Client: Which surface of D-aminoacyl-tRNA deacylase does this 67-residue minibinder cover?

The target sequence is MMGLLQRVREARVEIDGETVGRIGPGLLVLVCAERGDTQAEADRLLDKLLRLRIFADEAGKMNRSVQDTGGGLLLVSQFTLAADTRGGNRPSFTQAAAPDDGRRLYDHFVARARALHPVVETGRFAAEMQVHLVNDGPVTIPLRIAPPGTVQNGP

The starting binder is GKRAVYEIVITLRPNGTEVSLTPIEVDDEDDDDVLVQLGALIYAAAGRIPPGMTADELRAEARRLLS

A model of the two together, with the target as the first chain:
Amino acid sequence: MMGLLQRVREARVEIDGETVGRIGPGLLVLVCAERGDTQAEADRLLDKLLRLRIFADEAGKMNRSVQDTGGGLLLVSQFTLAADTRGGNRPSFTQAAAPDDGRRLYDHFVARARALHPVVETGRFAAEMQVHLVNDGPVTIPLRIAPPGTVQNGP
Amino acid sequence: GKRAVYEIVITLRPNGTEVSLTPIEVDDEDDDDVLVQLGALIYAAAGRIPPGMTADELRAEARRLLS
């Protein structure tokens, strides 16, 4: 399961000019389920992103997680976009999950996030969306939890 | 180093993704760390995060997309 974390001063999702999800300081998280992913990969990705120390402490050192700050999570699926890019000519180690699996794993990821963190906002799975953000830093962290039996390079 | 602050709009459509950047507070537009971070965001928004991309590859692609 792939995610991209963007540290933000604020972010929101608009659909047809209407805000459907908004956070203040926290993380925008773009997520894509991969073929072979289970709920375990979604849970591991979530656990990792919640504990990443990418927020400054009082000394200005990145020693705090989003859990420590109580910052917002804006969880945005890009499964449809991952499926479109897979039509490209470049080989990949993984493919995006089928739409039904992608929706199921995204819904599980969101439900688990809401159980573990107080401020969770979302877009709408597979909708046309505008995601507005103001970066904080910038701090951009790509994450991947490989399906079982796959070798993973670094964090 | 001073931080670079952008307003960023990611437009997600069935047929593709567009990204726009509006500088708010930018002290150095050619900062390599900023370009790596923007490249990673652009690739993620396009659904093209290949495993094992390096900082150099992310910078090169951010420069290509922003030029």

Consultant: It covers an exposed strand edge and the neighboring sheet face and loops. The binder's first strand pairs, backbone to backbone, with target M129 through N135, while its first helix lies against target P138, T140 and L4. All structures and outcomes here are computed predictions, and none is confirmed by experiment.

Client: The first round makes V34→A in the binder's first helix and R48→V in the following loop. What happens?

Consultant: The prediction is essentially unchanged, so the starting design stays. Alanine touches target P138 as valine does, while position 48 loses its contact with target T85, which suggests that contact contributes little.

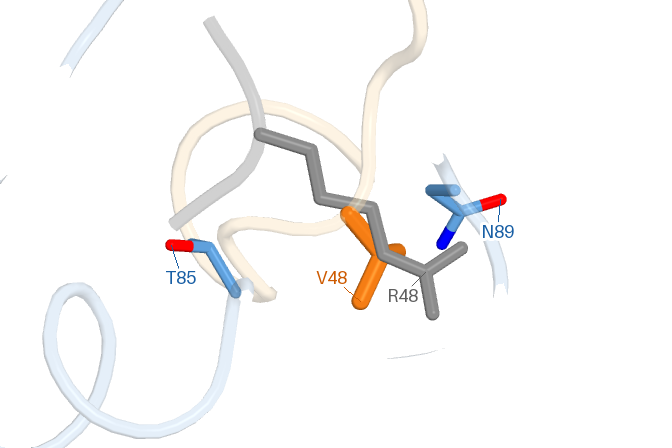
R48→V beside target T85 and N89, with the old side chain gray, the new one orange and target residues blue. The close-ups each come from a single predicted structure, whose polar contacts are dashed; some don't hold up in repeat predictions, and the text doesn't count them.

Client: What about L35→P, G39→A and Y43→H, all in the first helix?

Consultant: They come out about level and are not kept. None of these positions steadily touches the target, before or after. Elsewhere, gains such as a salt bridge from binder E25 to target R9 accompany losses such as binder V34's contact with target P138.

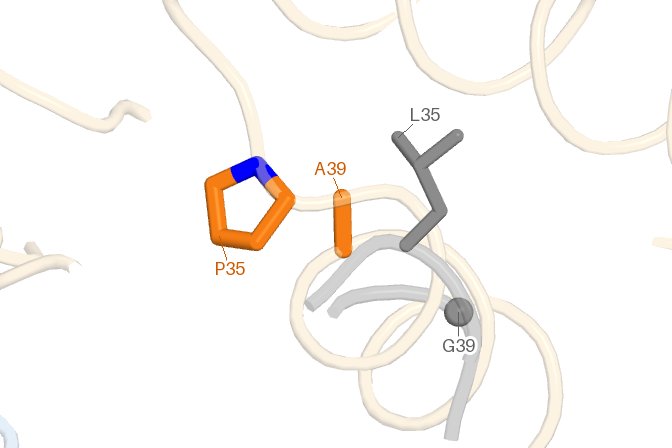
L35→P and G39→A, with no target residue close enough to draw.

Client: And A44→N, further along that helix?

Consultant: Expected affinity stays about the same, and alanine remains. Both side chains rest against target L4, and the added amide finds no new hydrogen bond.

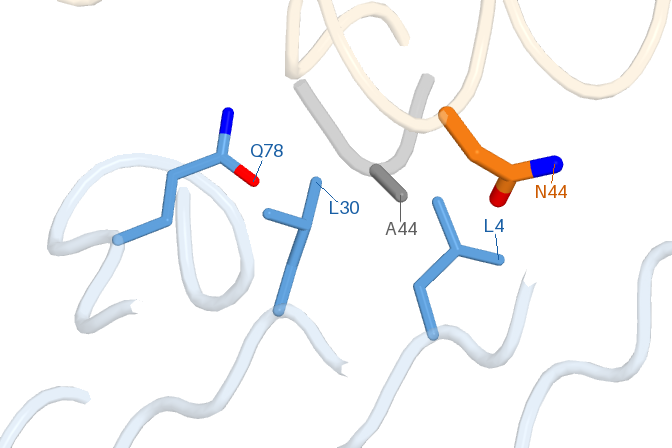
A44→N with target L4, L30 and Q78.

Client: How do V5→Y and I10→S in the first strand fare, with P14→R just beyond it?

Consultant: They are predicted to destabilize the complex severely and are dropped. The original residues touch target R9, L133 and E128, respectively, but the variant cannot be placed reliably. Serine may strip away nonpolar packing against target L133, though this round cannot separate the substitutions.

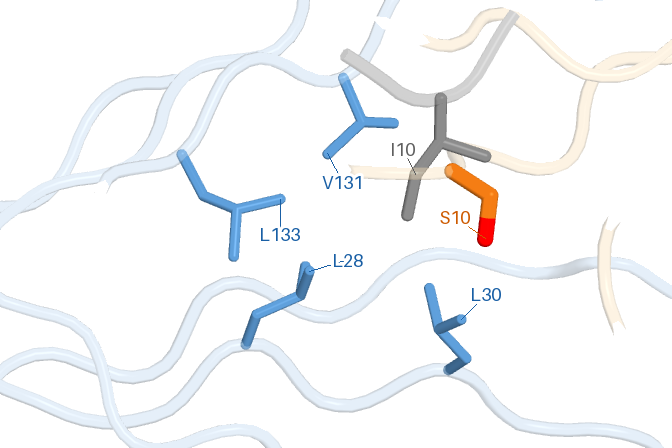
I10→S laid onto the earlier design's pose, with target L28, L30, V131 and L133.

Client: What does A40→L do in the first helix?

Consultant: It is predicted to stabilize the complex, giving a new best design so far. Alanine only grazes target T140, whereas leucine sits against both T140 and P142, so the longer nonpolar side chain probably fills open space. New contacts also appear from binder P14 to target F79, and from binder G47 and R48 to target A82.

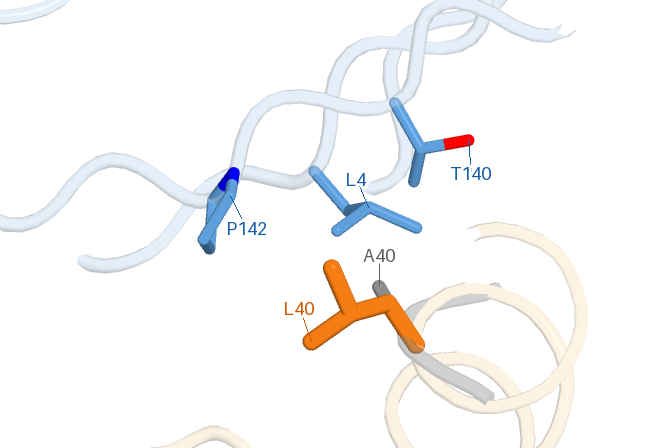
A40→L with target L4, T140 and P142.

Client: Then Y6→K in the first strand and E25→M in the second?

Consultant: That pair comes out far behind in the prediction and is discarded. Beforehand, binder Y6 hydrogen-bonds through its backbone to target N135, and binder E25 has no stable partner. Afterward, the binding arrangement is uncertain. Lysine could make the same backbone bonds, so the contacts do not explain the loss.

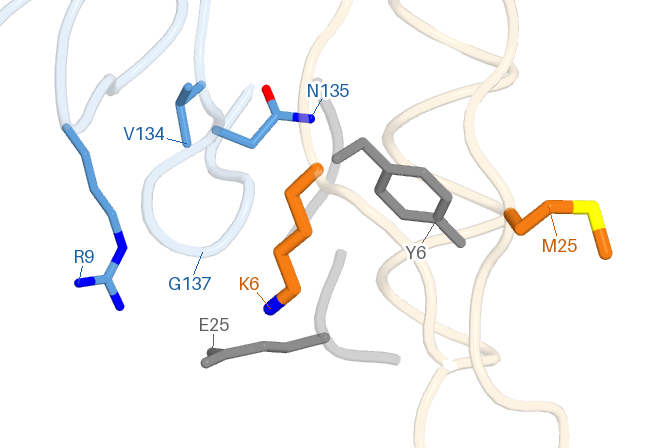
Y6→K and E25→M with target R9, V134, N135 and G137.

Client: What follows from L12→M in the first strand and Q37→H in the first helix?

Consultant: Together they are expected to enhance affinity, and both carry forward. Position 12 keeps its backbone pairing with target M129, while its packing moves from target F79 to V76. Histidine preserves glutamine's contacts with target P138 and T140, hydrogen bonds included, and adds V139. Flexible methionine and the flat ring may each fit more closely, but neither earns the credit alone.

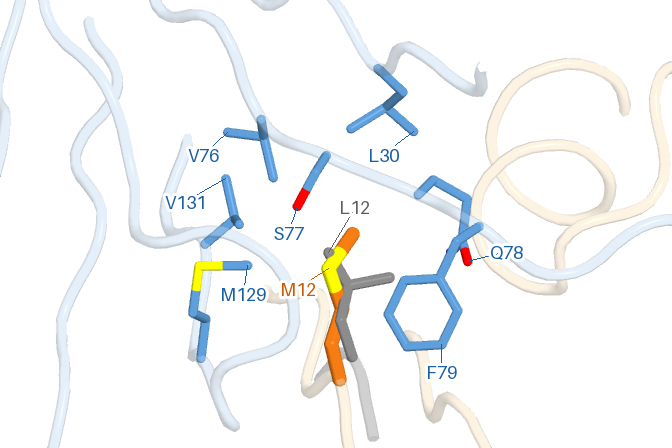
L12→M with target V76, F79, M129 and their neighbors.

Client: Suppose the binder takes V5→S, M12→N and H37→S.

Consultant: It falls behind the best design so far in the prediction, so none is kept. The new side chains hydrogen-bond to target R9, Q78 and T140, respectively, but packing against target R9, V76, V139 and T140 disappears. Polar groups must shed water to pair up, so these bonds may not repay the lost packing.

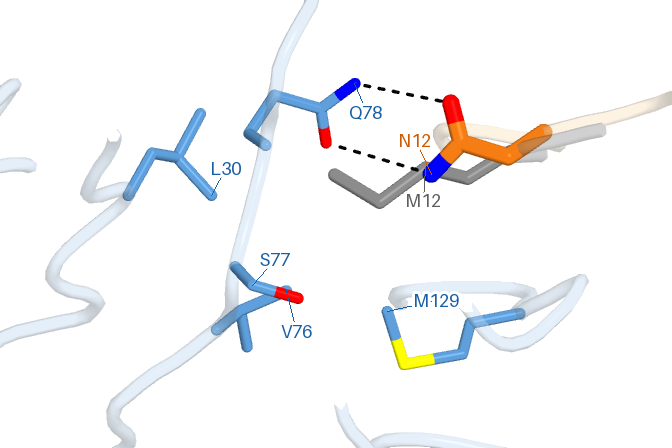
M12→N with target V76, Q78, M129 and their neighbors.

Client: How about E25→Q with V34→Y?

Consultant: Expected affinity is sharply reduced, and the pair is set aside. Position 25 loses a marginal contact with target R9, while tyrosine still meets target P138. Binder L41 and I49 lose their contacts with target L4 and M2. The bulky ring might disturb how the helix sits, although its effect is not isolated.

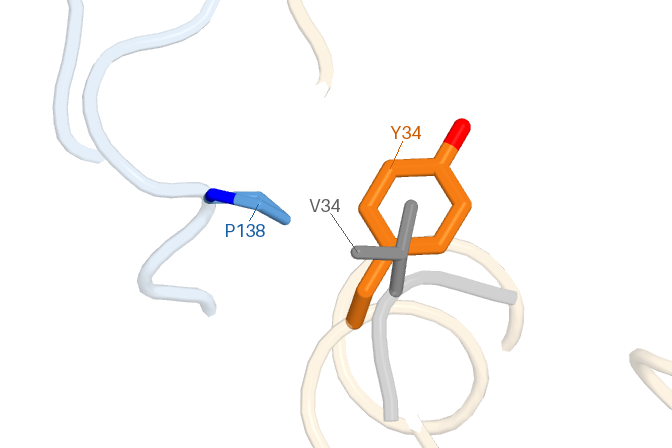
V34→Y beside target P138.

Client: And I49→N alone, in the loop after the first helix?

Consultant: The prediction hardly moves, so isoleucine stays. Its packing against target M2 gives way to glancing contacts with M2 and T94, while binder P51 gains contact with target P142, perhaps compensating.

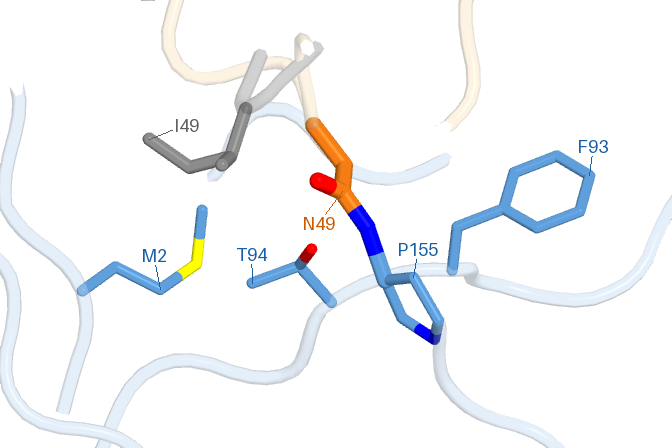
I49→N with target M2, F93, T94 and P155.

Client: What does V34→D do by itself?

Consultant: It is predicted to destabilize the complex, so valine stays. Aspartate still touches target P138, but a proline ring offers nothing to balance its charge. With the alanine and tyrosine rounds, this suggests a preference for something small and nonpolar here.

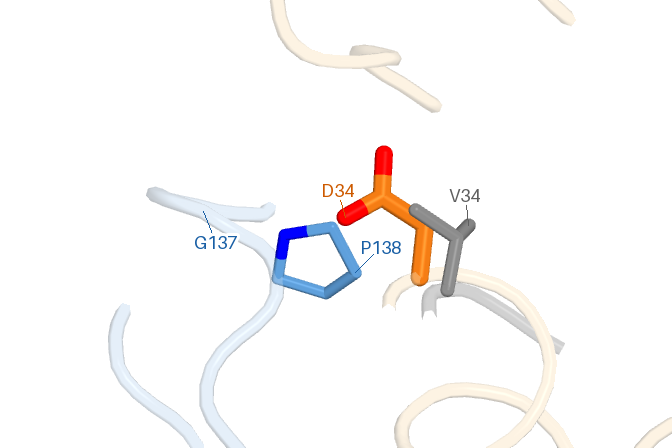
V34→D beside target G137 and P138.

Client: This round combines P14→I in the loop with L40→Y and L41→P in the first helix. What is the result?

Consultant: It comes out far behind in the prediction and goes no further. In the best design so far, binder P14 meets target E128, binder L40 meets target T140 and P142, and binder L41 meets target L4 and Q6. The variant has no dependable placement. Proline can break a helix and tyrosine may crowd the site, but either explanation is conjecture.

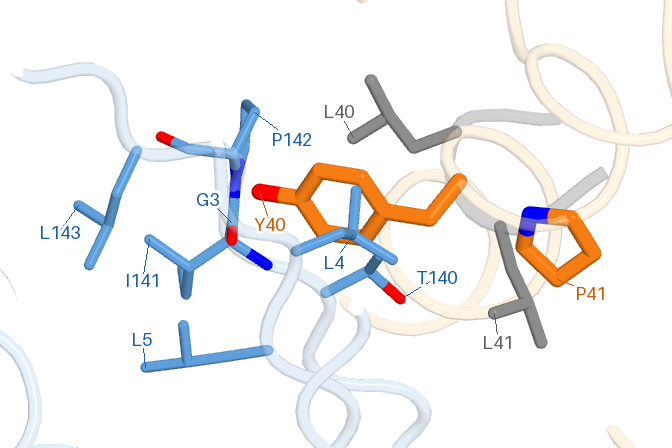
L40→Y and L41→P laid onto the earlier design's pose, with target L4, T140, P142 and their neighbors.

Client: What about M12→R with L41→M?

Consultant: These are expected to reduce affinity and are not retained. Arginine hydrogen-bonds to target Q78 and the backbone of S77 and lies against M129, but gives up V76. Methionine at 41 keeps target Q6 and loses L4. As with asparagine at 12, new polar bonds seem not to make up for the nonpolar contacts the variant loses.

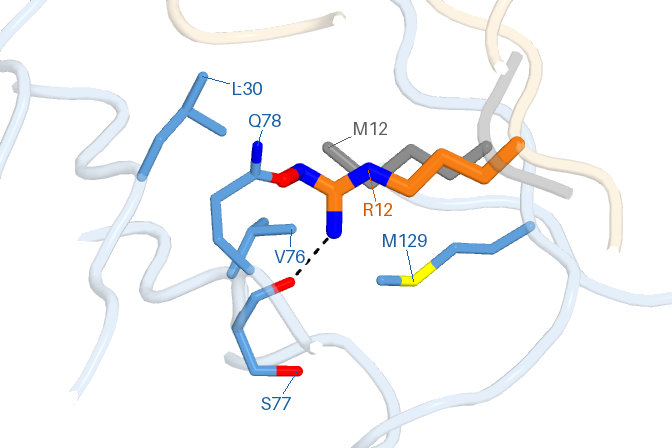
M12→R with target L30, V76, S77, Q78 and M129.

Client: How do the loop substitutions P14→R and P51→L fare with L65→H in the second helix?

Consultant: They come out ahead in the prediction, and all join the best design so far. Arginine keeps the contact with target E128 and adds a hydrogen bond from its own backbone, plausibly because it has the amide hydrogen that proline lacks. Positions 51 and 65 have no lasting target contact either way. The credit is shared, but the earlier setback involving P14→R now looks more attributable to V5→Y or I10→S.

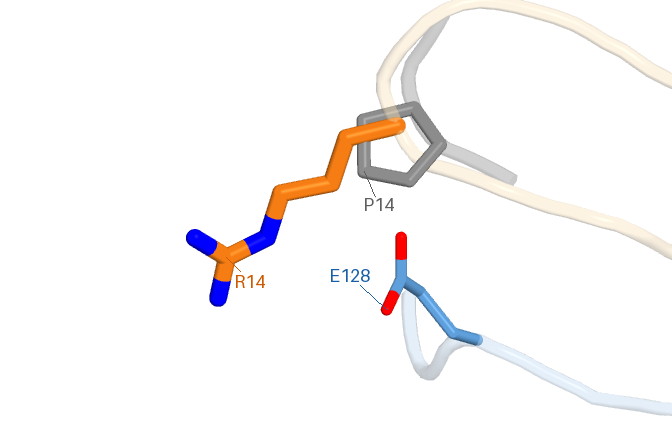
P14→R beside target E128.

Client: And D32→R and Y43→T in the first helix, together with I49→N?

Consultant: The combination is predicted to stabilize the complex and carries forward. Positions 32 and 43 hold no steady contact before or after. Asparagine keeps target M2 but loses F93 and a backbone bond to A82. Meanwhile binder L40 regains target P142, and binder L51 settles against target P142 and R144. A loop adjustment may be responsible, though I49→N alone makes little difference in the earlier design.

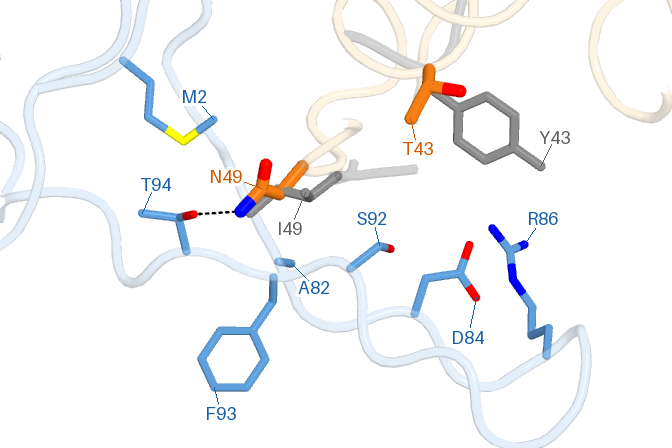
I49→N and Y43→T with target M2, A82, F93 and their neighbors.

Client: What does E57→Q do in the second helix?

Consultant: It leaves predicted affinity about where it is, and glutamate stays. Neither side chain consistently reaches the target, which may be why removing the charge matters little.

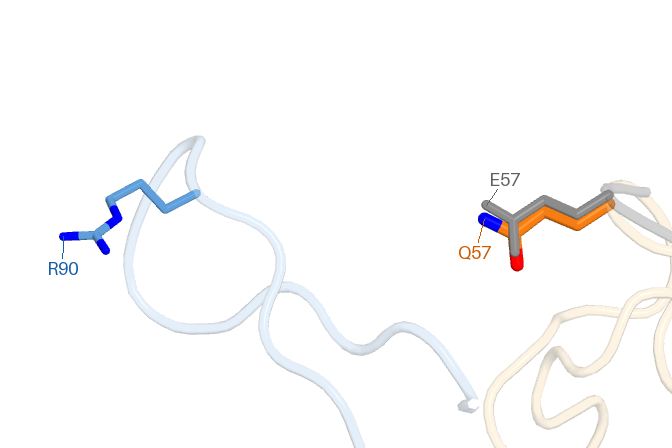
E57→Q with target R90.

Client: What about I8→L in the first strand, with L40→I and N49→E?

Consultant: The variant comes out behind in the prediction and is not adopted. Position 8 still meets target L133, and position 40 still meets target T140 and P142, but glutamate loses target M2. The binder shifts, and its L51 leaves target P142 and R144. Either the altered branching or the new charge could be responsible.

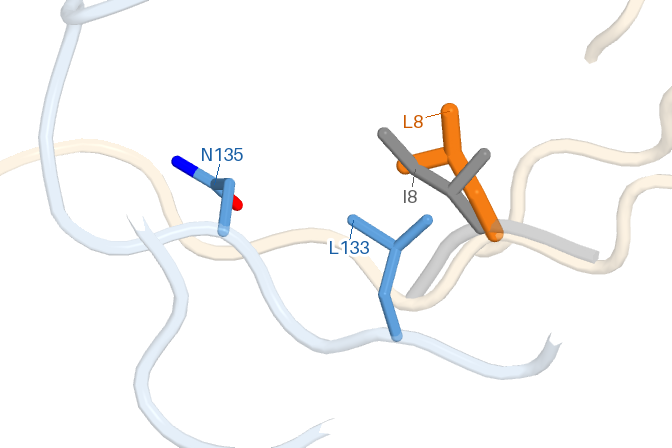
I8→L with target L133 and N135.

Client: And I8→K and M12→F in the first strand, with A45→L in the first helix?

Consultant: They are expected to reduce affinity greatly, so none is kept. Beforehand, binder I8 lies against target L133, binder M12 touches target V76, and the backbone of binder A45 bonds to target Q78. No trustworthy arrangement emerges for the variant. Burying lysine's charge or crowding in larger side chains could account for that.

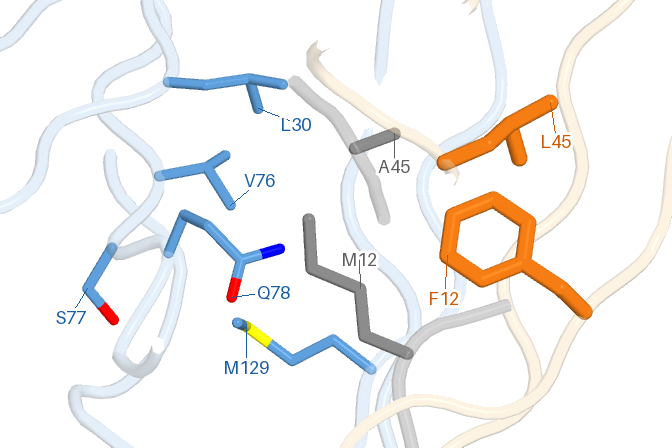
M12→F and A45→L laid onto the earlier design's pose, with target L30, V76, S77, Q78 and M129.

Client: Which design is best overall?

Consultant: It is the one carrying L12→M, P14→R, D32→R, Q37→H, A40→L, Y43→T, I49→N, P51→L and L65→H. It comes out far ahead of the start in the prediction, with a confidently modelled interface.

Its sequence is GKRAVYEIVITMRRNGTEVSLTPIEVDDEDDRDVLVHLGLLITAAAGRNPLGMTADELRAEARRHLS

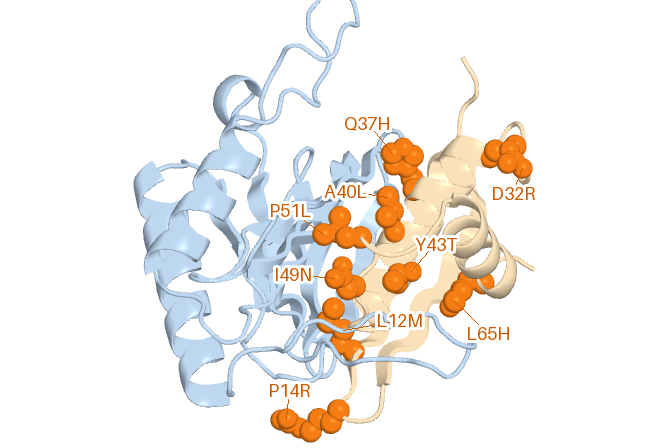
The whole final complex, with the target pale blue, the binder pale orange and side chains that differ from the start as orange spheres.

Client: So what does this target want from a binder?

Consultant: The predictions favor a strand whose backbone at positions 6, 8, 10 and 12 pairs with target N135, L133, V131 and M129. Nonpolar side chains appear to suit it, with isoleucine at 8 and 10 and methionine at 12 reaching target V76. At 14, a backbone able to hydrogen-bond to target E128 seems useful.

On the helix, they favor a small nonpolar residue at 34 against target P138, histidine at 37 along target P138 to T140, and leucines at 40 and 41 against target P142 and L4, respectively. Leucine at 40 has the clearest support, as the only predicted gain from a lone substitution. Binder N49 and L51 extend the interface to target M2 and R144.

The predictions disfavor aspartate at 34. Less certainly, because those substitutions come in groups, they also disfavor a bulky ring there, proline at 41, and polar or charged side chains at 8, 10 and 12, even where these offer new hydrogen bonds in exchange for packing.